A minibinder against a bacterial cupin type-2 domain-containing protein

The starting design is a helical minibinder of 94 residues that lays its fourth helix across strands and loops of the target, a bacterial cupin type-2 domain-containing protein, with its third helix making further contacts alongside. All structures and binding outcomes here are computer predictions, not measurements.

Target sequence: MSERDLDSLLAANALAAGENFKVVTLGQTREVSHHVVQIRDREAPHIHKDHDVTVVILRGQGYLMWEKERMDLFAGDILFIPRGAAHYFINTHSGPTVALAIYSPPFDGKDTIPVEQP

Starting design: GRALTYEELEELYKGNNPEERIEFMREVSESVHELSDEELEIYMRFFIEYGRRKREEADEWEEEVDEPEAVMDFYEAYQNLMARILRVLEEREQ

On the binder's fourth helix, Met72 and Tyr75 cover a hydrophobic patch formed by target Phe21, Val23 and Phe107. Binder Glu76, Gln79, Asn80 and Arg84 hydrogen-bond to the target backbone between Gly18 and Val23 and at Ala44. From the third helix, Ile48 rests on target Pro114 and Arg55 forms a salt bridge with target Asp50. Each variant is compared with the parent sequence, the best design up to that point, and every replacement is in the binder.

The first variant changes Ala58 to Gly and Met72 to Gln. Ala58 lies in a loop with no lasting target contact, while Met72 rests against target Val23 and Phe107. The predicted effect is neutral, and the starting design remains the parent sequence. Gln72 stays against Val23 and hydrogen-bonds to its backbone and to target Thr25, but leaves Phe107, and binder Arg55 loses hold of target Lys110. The gains and losses may cancel.

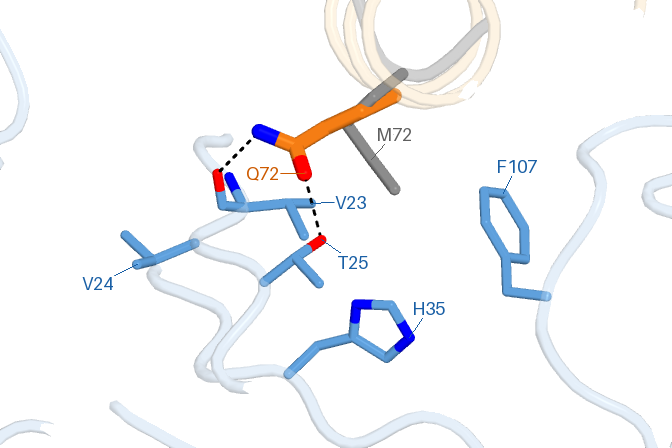
Met72 to Gln, with the old side chain in gray, the new one in orange, and target residues including Val23, Thr25 and Phe107 in blue. These views use one predicted model apiece and draw its polar contacts as dashes; only those that persist from model to model count as bonds in the text.

Next, Ile48 to Phe is paired with Ala83 to Gly. Ile48 touches only Pro114 of the target, and Ala83, on the fourth helix, sits against target Arg42. The predicted effect is strongly positive, and both replacements enter the parent sequence. Phe48 spans target Pro114, Val115 and Glu116, while Gly83 only grazes the surface. Binder Gln79 gains hydrogen bonds to target Asn20 and His46. The ring probably covers more surface, and glycine may let the helix settle closer, but their contributions cannot be separated.

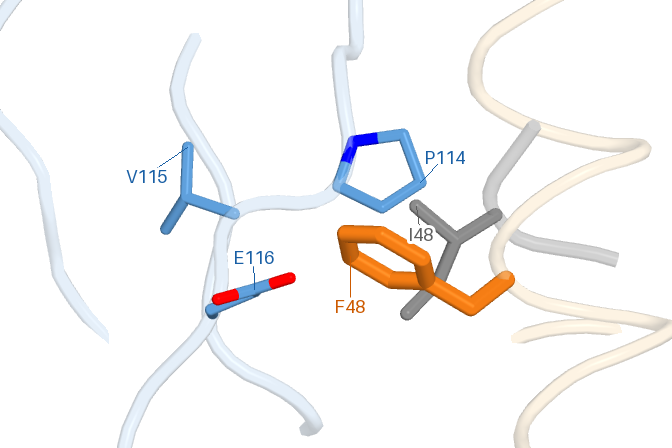
Ile48 to Phe beside target Pro114, Val115 and Glu116.

Near the end of the fourth helix, a variant combines Leu86 to Phe with Glu90 to Leu. Leu86 lies against target Arg42 and Ala44, and Glu90 forms a salt bridge with that arginine. The pair has a large negative predicted effect and is dropped. Phe86 keeps the leucine's contacts and adds target Pro45, but Leu90 finds no regular partner, and a hydrogen bond from the backbone of binder Asn80 to target Asn20 disappears. Losing the charge pair is a likely cost, though the bulkier ring may also shift the helix.

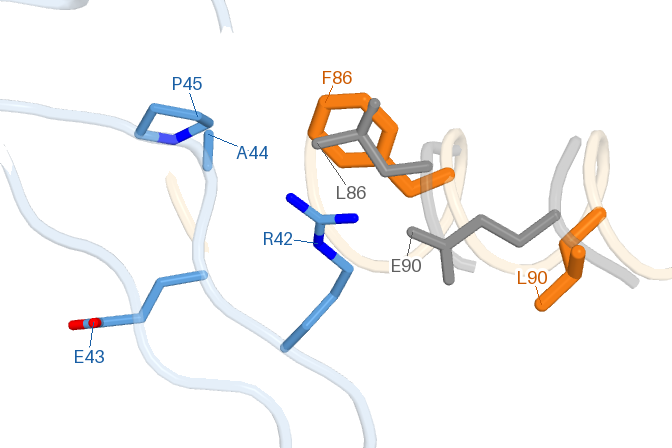
Leu86 to Phe and Glu90 to Leu, with target Arg42, Glu43, Ala44 and Pro45.

Arg55 to Phe comes together with Glu76 to Leu. In the parent sequence, Arg55 leans on target Lys110 and hydrogen-bonds to the backbone of Gly109, while Glu76 touches target Phe21 and Lys22 and bonds to the backbone of Val23. Predicted binding is essentially unchanged, so neither is kept. Phe55 retains the Lys110 contact and Leu76 meets Phe21 and Val23, but neither side chain can form hydrogen bonds. Nonpolar contact and a new salt bridge from binder Arg84 to target Asp41 may make up the difference.

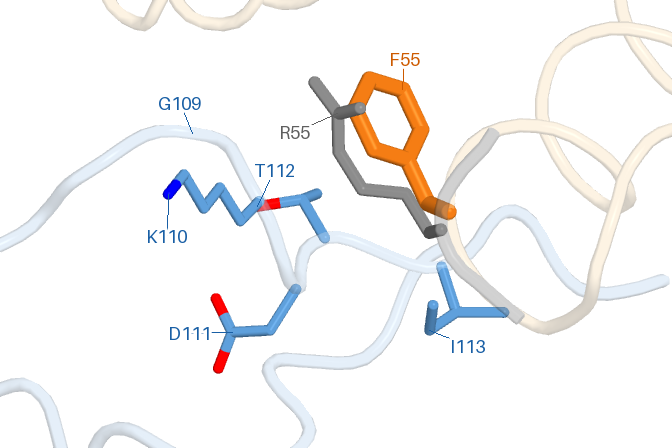
Arg55 to Phe beside the target stretch from Gly109 to Ile113.

Val71 to Leu lengthens a fourth-helix side chain that touches Asp108 and Gly109 in a target loop. This is neutral in the prediction, and valine stays. Leu71 contacts target Lys110 instead, apparently trading one part of the loop for another.

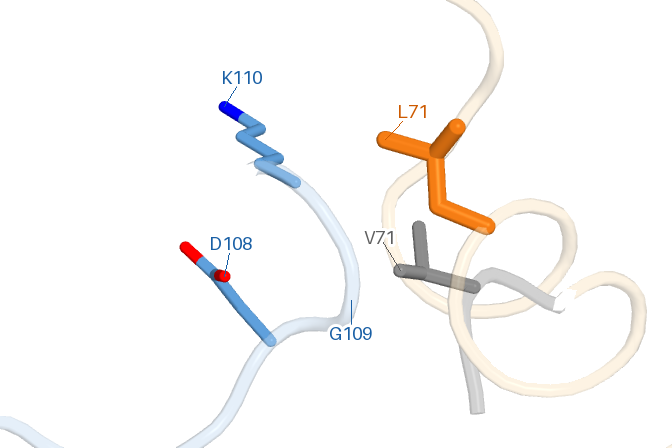
Val71 to Leu, with target Asp108, Gly109 and Lys110.

The following variant joins Met72 to Gln with Tyr75 to Gln. The methionine lies on target Val23 and Phe107, and the tyrosine on target Phe21, Phe107 and Thr112. Here the predicted effect is positive, and both glutamines are carried forward. Gln72 settles against target Phe107 and Asp108, while Gln75 touches target Gly109 and Thr112 and hydrogen-bonds to the Gly109 backbone. Binder Gln79 also comes to rest on target Ala44. A flexible amide may suit the loop's exposed backbone better than a large ring does, although this variant isolates neither replacement.

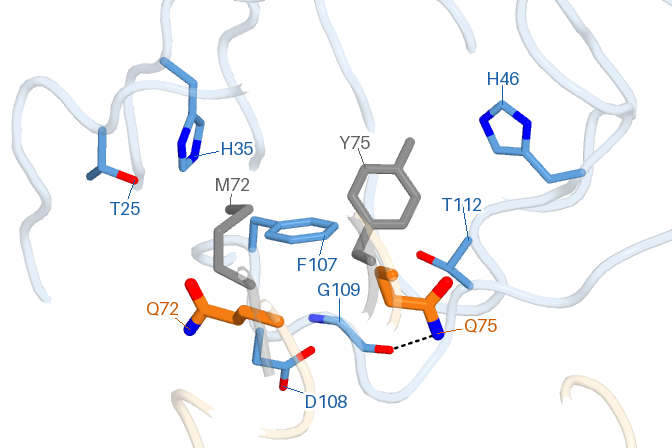
Tyr75 to Gln and Met72 to Gln among target residues including Phe107, Asp108, Gly109 and Thr112.

Gln72 to His is then combined with Glu90 to Tyr. Gln72 contacts target Phe107 and Asp108, and Glu90 pairs with target Arg42. The effect on predicted binding is negative, and the parent sequence stands. His72 keeps only Phe107, Tyr90 makes no stable contact, and binder Gln75 loses its bond to target Gly109. This second setback involving Glu90 suggests that its salt bridge matters, though another replacement accompanies it each time.

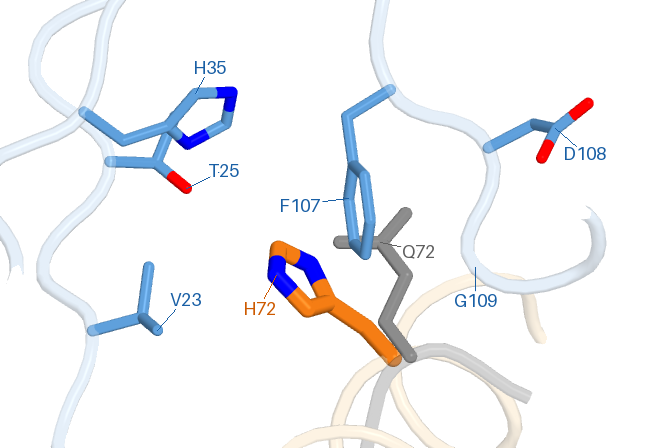
Gln72 to His, with target residues including Phe107, Asp108 and Gly109.

Another variant changes Phe48 to His and Asn80 to His. Phe48 covers target Pro114 through Glu116, and Asn80 hydrogen-bonds to the backbone of target Asn20 and Phe21. The predicted effect is strongly negative, and both are discarded. The binder can no longer be placed reliably on the target, so its new contacts are unknown. Histidine is more polar than phenylalanine and bulkier than asparagine, and either difference could be responsible.

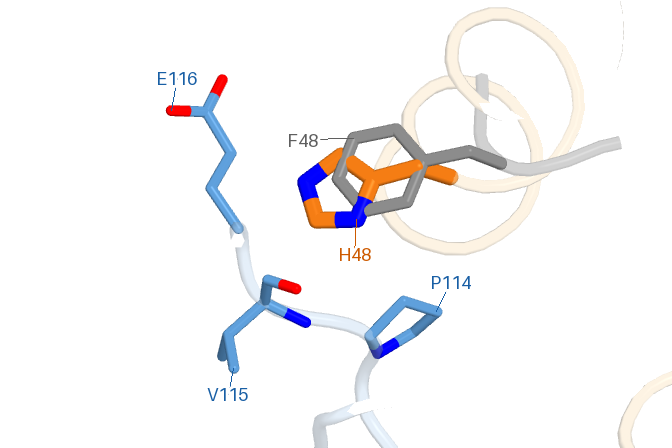
Phe48 to His, with target Pro114, Val115 and Glu116.

Phe48 to Asn is tried with Gln75 to Asn. Phe48 lies along the same three target residues, while Gln75 touches target Thr112 and bonds to the backbone of Gly109. A negative predicted effect leaves the parent sequence as it is. Asn48 reaches only target Pro114, and Asn75 meets target Phe107 and bonds to Thr112 but no longer to Gly109. Both side chains are plausibly too short to do the work of those they replace.

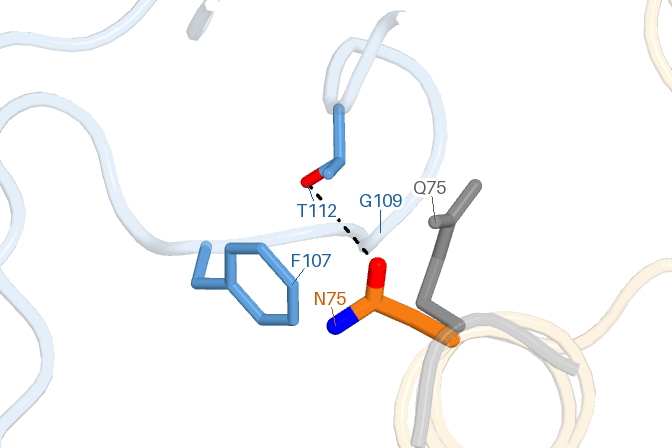
Gln75 to Asn beside target Phe107, Gly109 and Thr112.

Ala58 to Gly now appears alone, at a loop position that still has no regular contact with the target. Its predicted effect is negative, and alanine is retained. Gly58 has no such contact either, so local contacts do not explain the result. The third helix does rearrange its contacts: binder Phe48 and Arg52 lose target Pro114, while binder Arg55 bonds to that proline's backbone. A more flexible loop may let the helix shift.

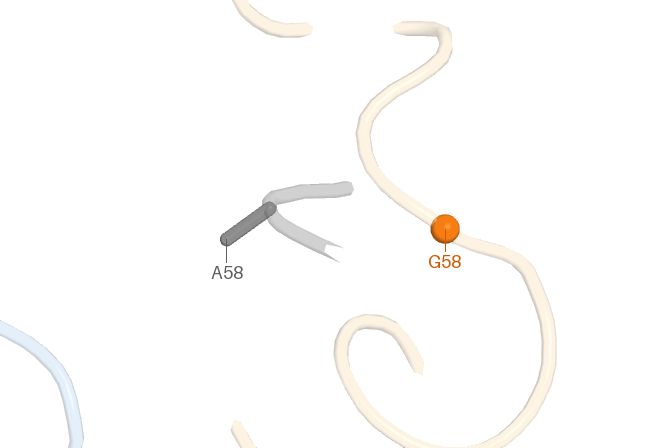
Ala58 to Gly, with the old binder laid onto the new pose and no target residue close enough to be drawn.

On the fourth helix, Gln79 to Trp accompanies Arg84 to Tyr. Gln79 nestles among target Phe21, Glu43 and Ala44, with hydrogen bonds to Asn20, Ala44 and His46. Arg84 bonds to the backbone of target Gly18 and forms a salt bridge with Asp41. The predicted effect is negative by a wide margin, and neither is adopted. No dependable bound arrangement emerges. Large aromatic side chains probably cannot reproduce this polar network, and tryptophan may not fit the space that glutamine fills.

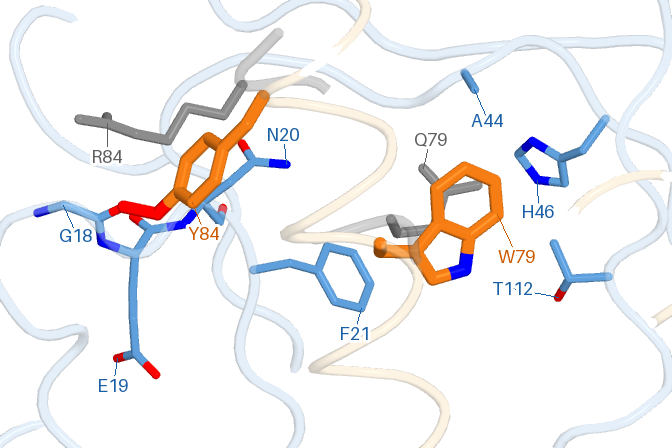
Gln79 to Trp and Arg84 to Tyr, with target residues including Gly18, Asn20, Phe21, Ala44 and His46.

Ala3 to Val alters a loop residue near the binder's amino terminus that has no consistent target contact. The prediction shows no real change, and Ala3 stays. Valine also remains out of the interface, which presumably explains why its extra bulk matters little.

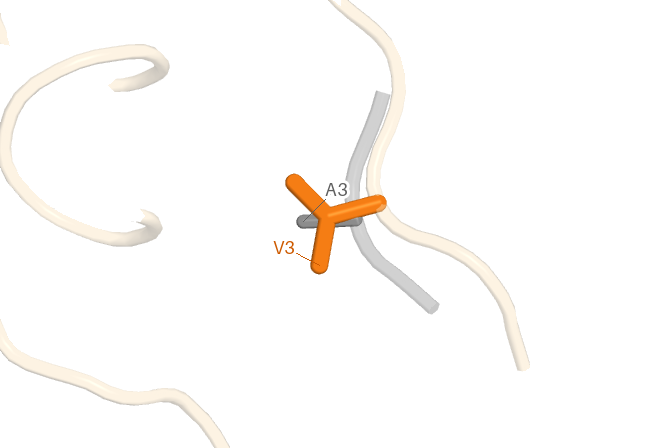
Ala3 to Val, with no target residue near enough to be drawn.

Arg55 to Leu is paired with Asn80 to Arg. Arg55 now lies along target Lys110, Asp111 and Ile113, bonds to the Lys110 backbone, and sits near the like charge of target Lys49. Asn80 holds the backbone of target Asn20 and Phe21. The variant has a strongly negative predicted effect and is set aside. Its position on the target is too uncertain for contacts to be read. A long arginine is unlikely to copy asparagine's short-reach hydrogen bonds, though Leu55 may contribute too.

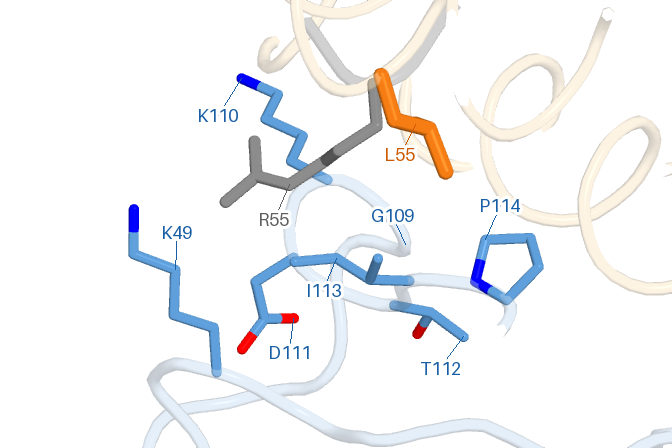
Arg55 to Leu, with the variant laid onto the earlier design's pose, near target Lys49 and Gly109 through Pro114.

A further variant makes the replacements Asn80 to Trp and Arg87 to Lys. Asn80 has the same bonds to target Asn20 and Phe21, and Arg87, two turns along the helix, bonds to the backbone of target Asp41 and Asn91. The predicted effect is sharply negative, and the parent sequence is kept. Trp80 lies on target Glu19 and Asn20 and bonds to the Gly18 backbone instead. Lys87 forms a salt bridge with Asp41 but loses the backbone bonds, perhaps because it lacks arginine's broad, forked end. Binder Gln72 also slips off target Phe107 and Asp108. Every enlargement of Asn80 has coincided with a large loss, suggesting a tight site, although none was made alone.

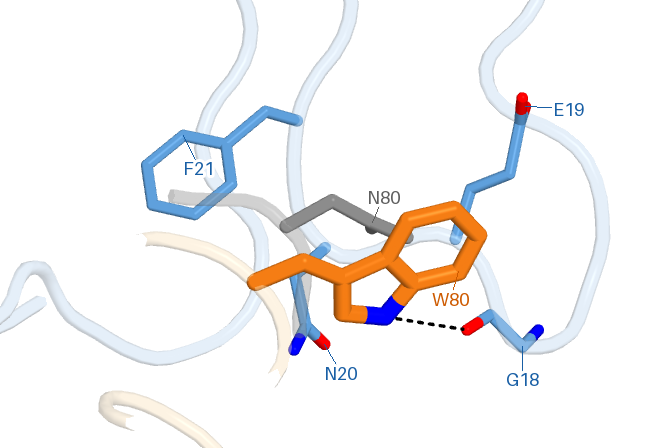
Asn80 to Trp beside target Gly18, Glu19, Asn20 and Phe21.

Arg55 to Phe is next made by itself. The arginine contacts target Lys110, Asp111 and Ile113, with its positive charge close to target Lys49. The predicted effect is positive, and Phe55 joins the parent sequence. The ring rests on Lys110, binder Glu56 reaches target Ile113, and binder Gln75 adds a hydrogen bond to the backbone of target Thr112. Removing charge repulsion while keeping contact with the lysine probably helps. The earlier neutral result with Phe55 may reflect an offsetting cost of Glu76 to Leu, or simply a different parent sequence.

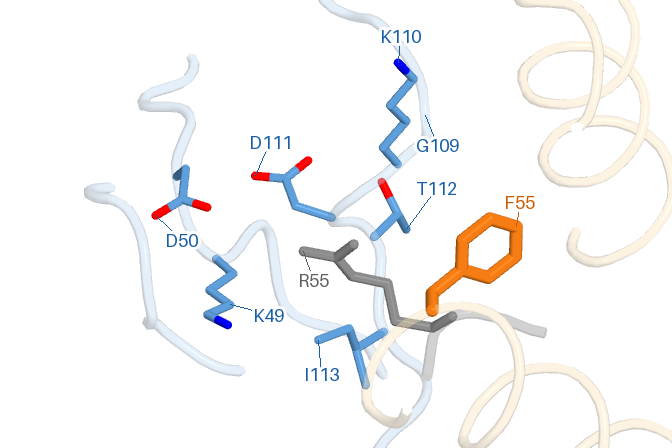
Arg55 to Phe, with target residues including Lys49, Lys110, Asp111 and Ile113.

Glu30 to Val, in the second helix, is combined with Ala70 to Leu, in the fourth. Neither original residue keeps up a contact with the target. The predicted effect is neutral, and they are not carried forward. Val30 and Leu70 also stay out of contact, so the added hydrophobic surface seems to have nothing on the target to cover.

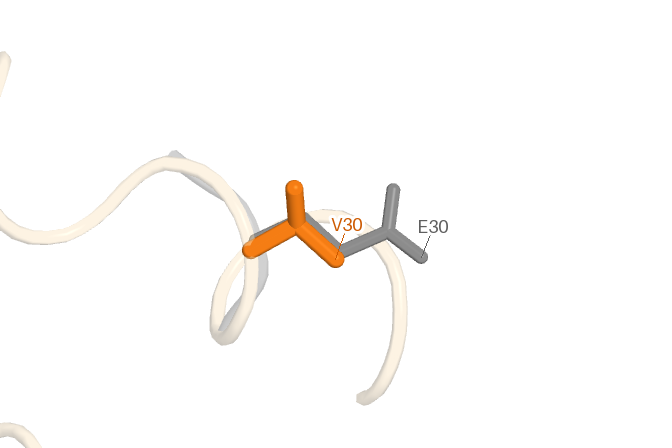
Glu30 to Val, with no target residue close enough to appear.

The best design overall carries Ile48 to Phe, Arg55 to Phe, Met72 to Gln, Tyr75 to Gln and Ala83 to Gly. Its predicted binding is far better than that of the starting design, and its interface is modelled with confidence.

Final design: GRALTYEELEELYKGNNPEERIEFMREVSESVHELSDEELEIYMRFFFEYGRRKFEEADEWEEEVDEPEAVQDFQEAYQNLMGRILRVLEEREQ

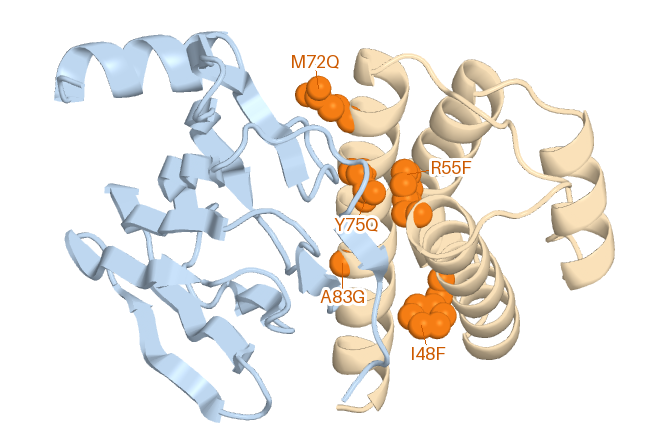
The whole final complex, with the target in pale blue, the binder in pale orange, and side chains that differ from the start as orange spheres.

The predictions favor a binder whose fourth helix offers well-fitted polar side chains to the target's exposed backbone. At the center are Gln79 and Asn80, facing target Asn20, Phe21, Ala44 and His46. Around them, Gln75 bonds to target Gly109 and Thr112, Glu76 to target Val23, Arg84 to target Gly18, and Arg87 to target Asp41 and Asn91. An acidic residue at binder position 90 pairs with target Arg42, beside the nonpolar contact of Leu86. Gln72 and Gly83 belong to the favored helix as well, though each arrived with another replacement. On the third helix, the predictions favor phenylalanine at position 48, across target Pro114 through Glu116, and at position 55, against target Lys110.

They disfavor bulky replacements at binder positions 79 and 80, smaller polar residues at 48, a shorter side chain at 75, and the loss of Arg84, Arg87 or Glu90, all inferred from paired replacements. Glycine at loop position 58 is unfavorable by itself, and extra hydrophobic bulk away from the interface brings no predicted gain.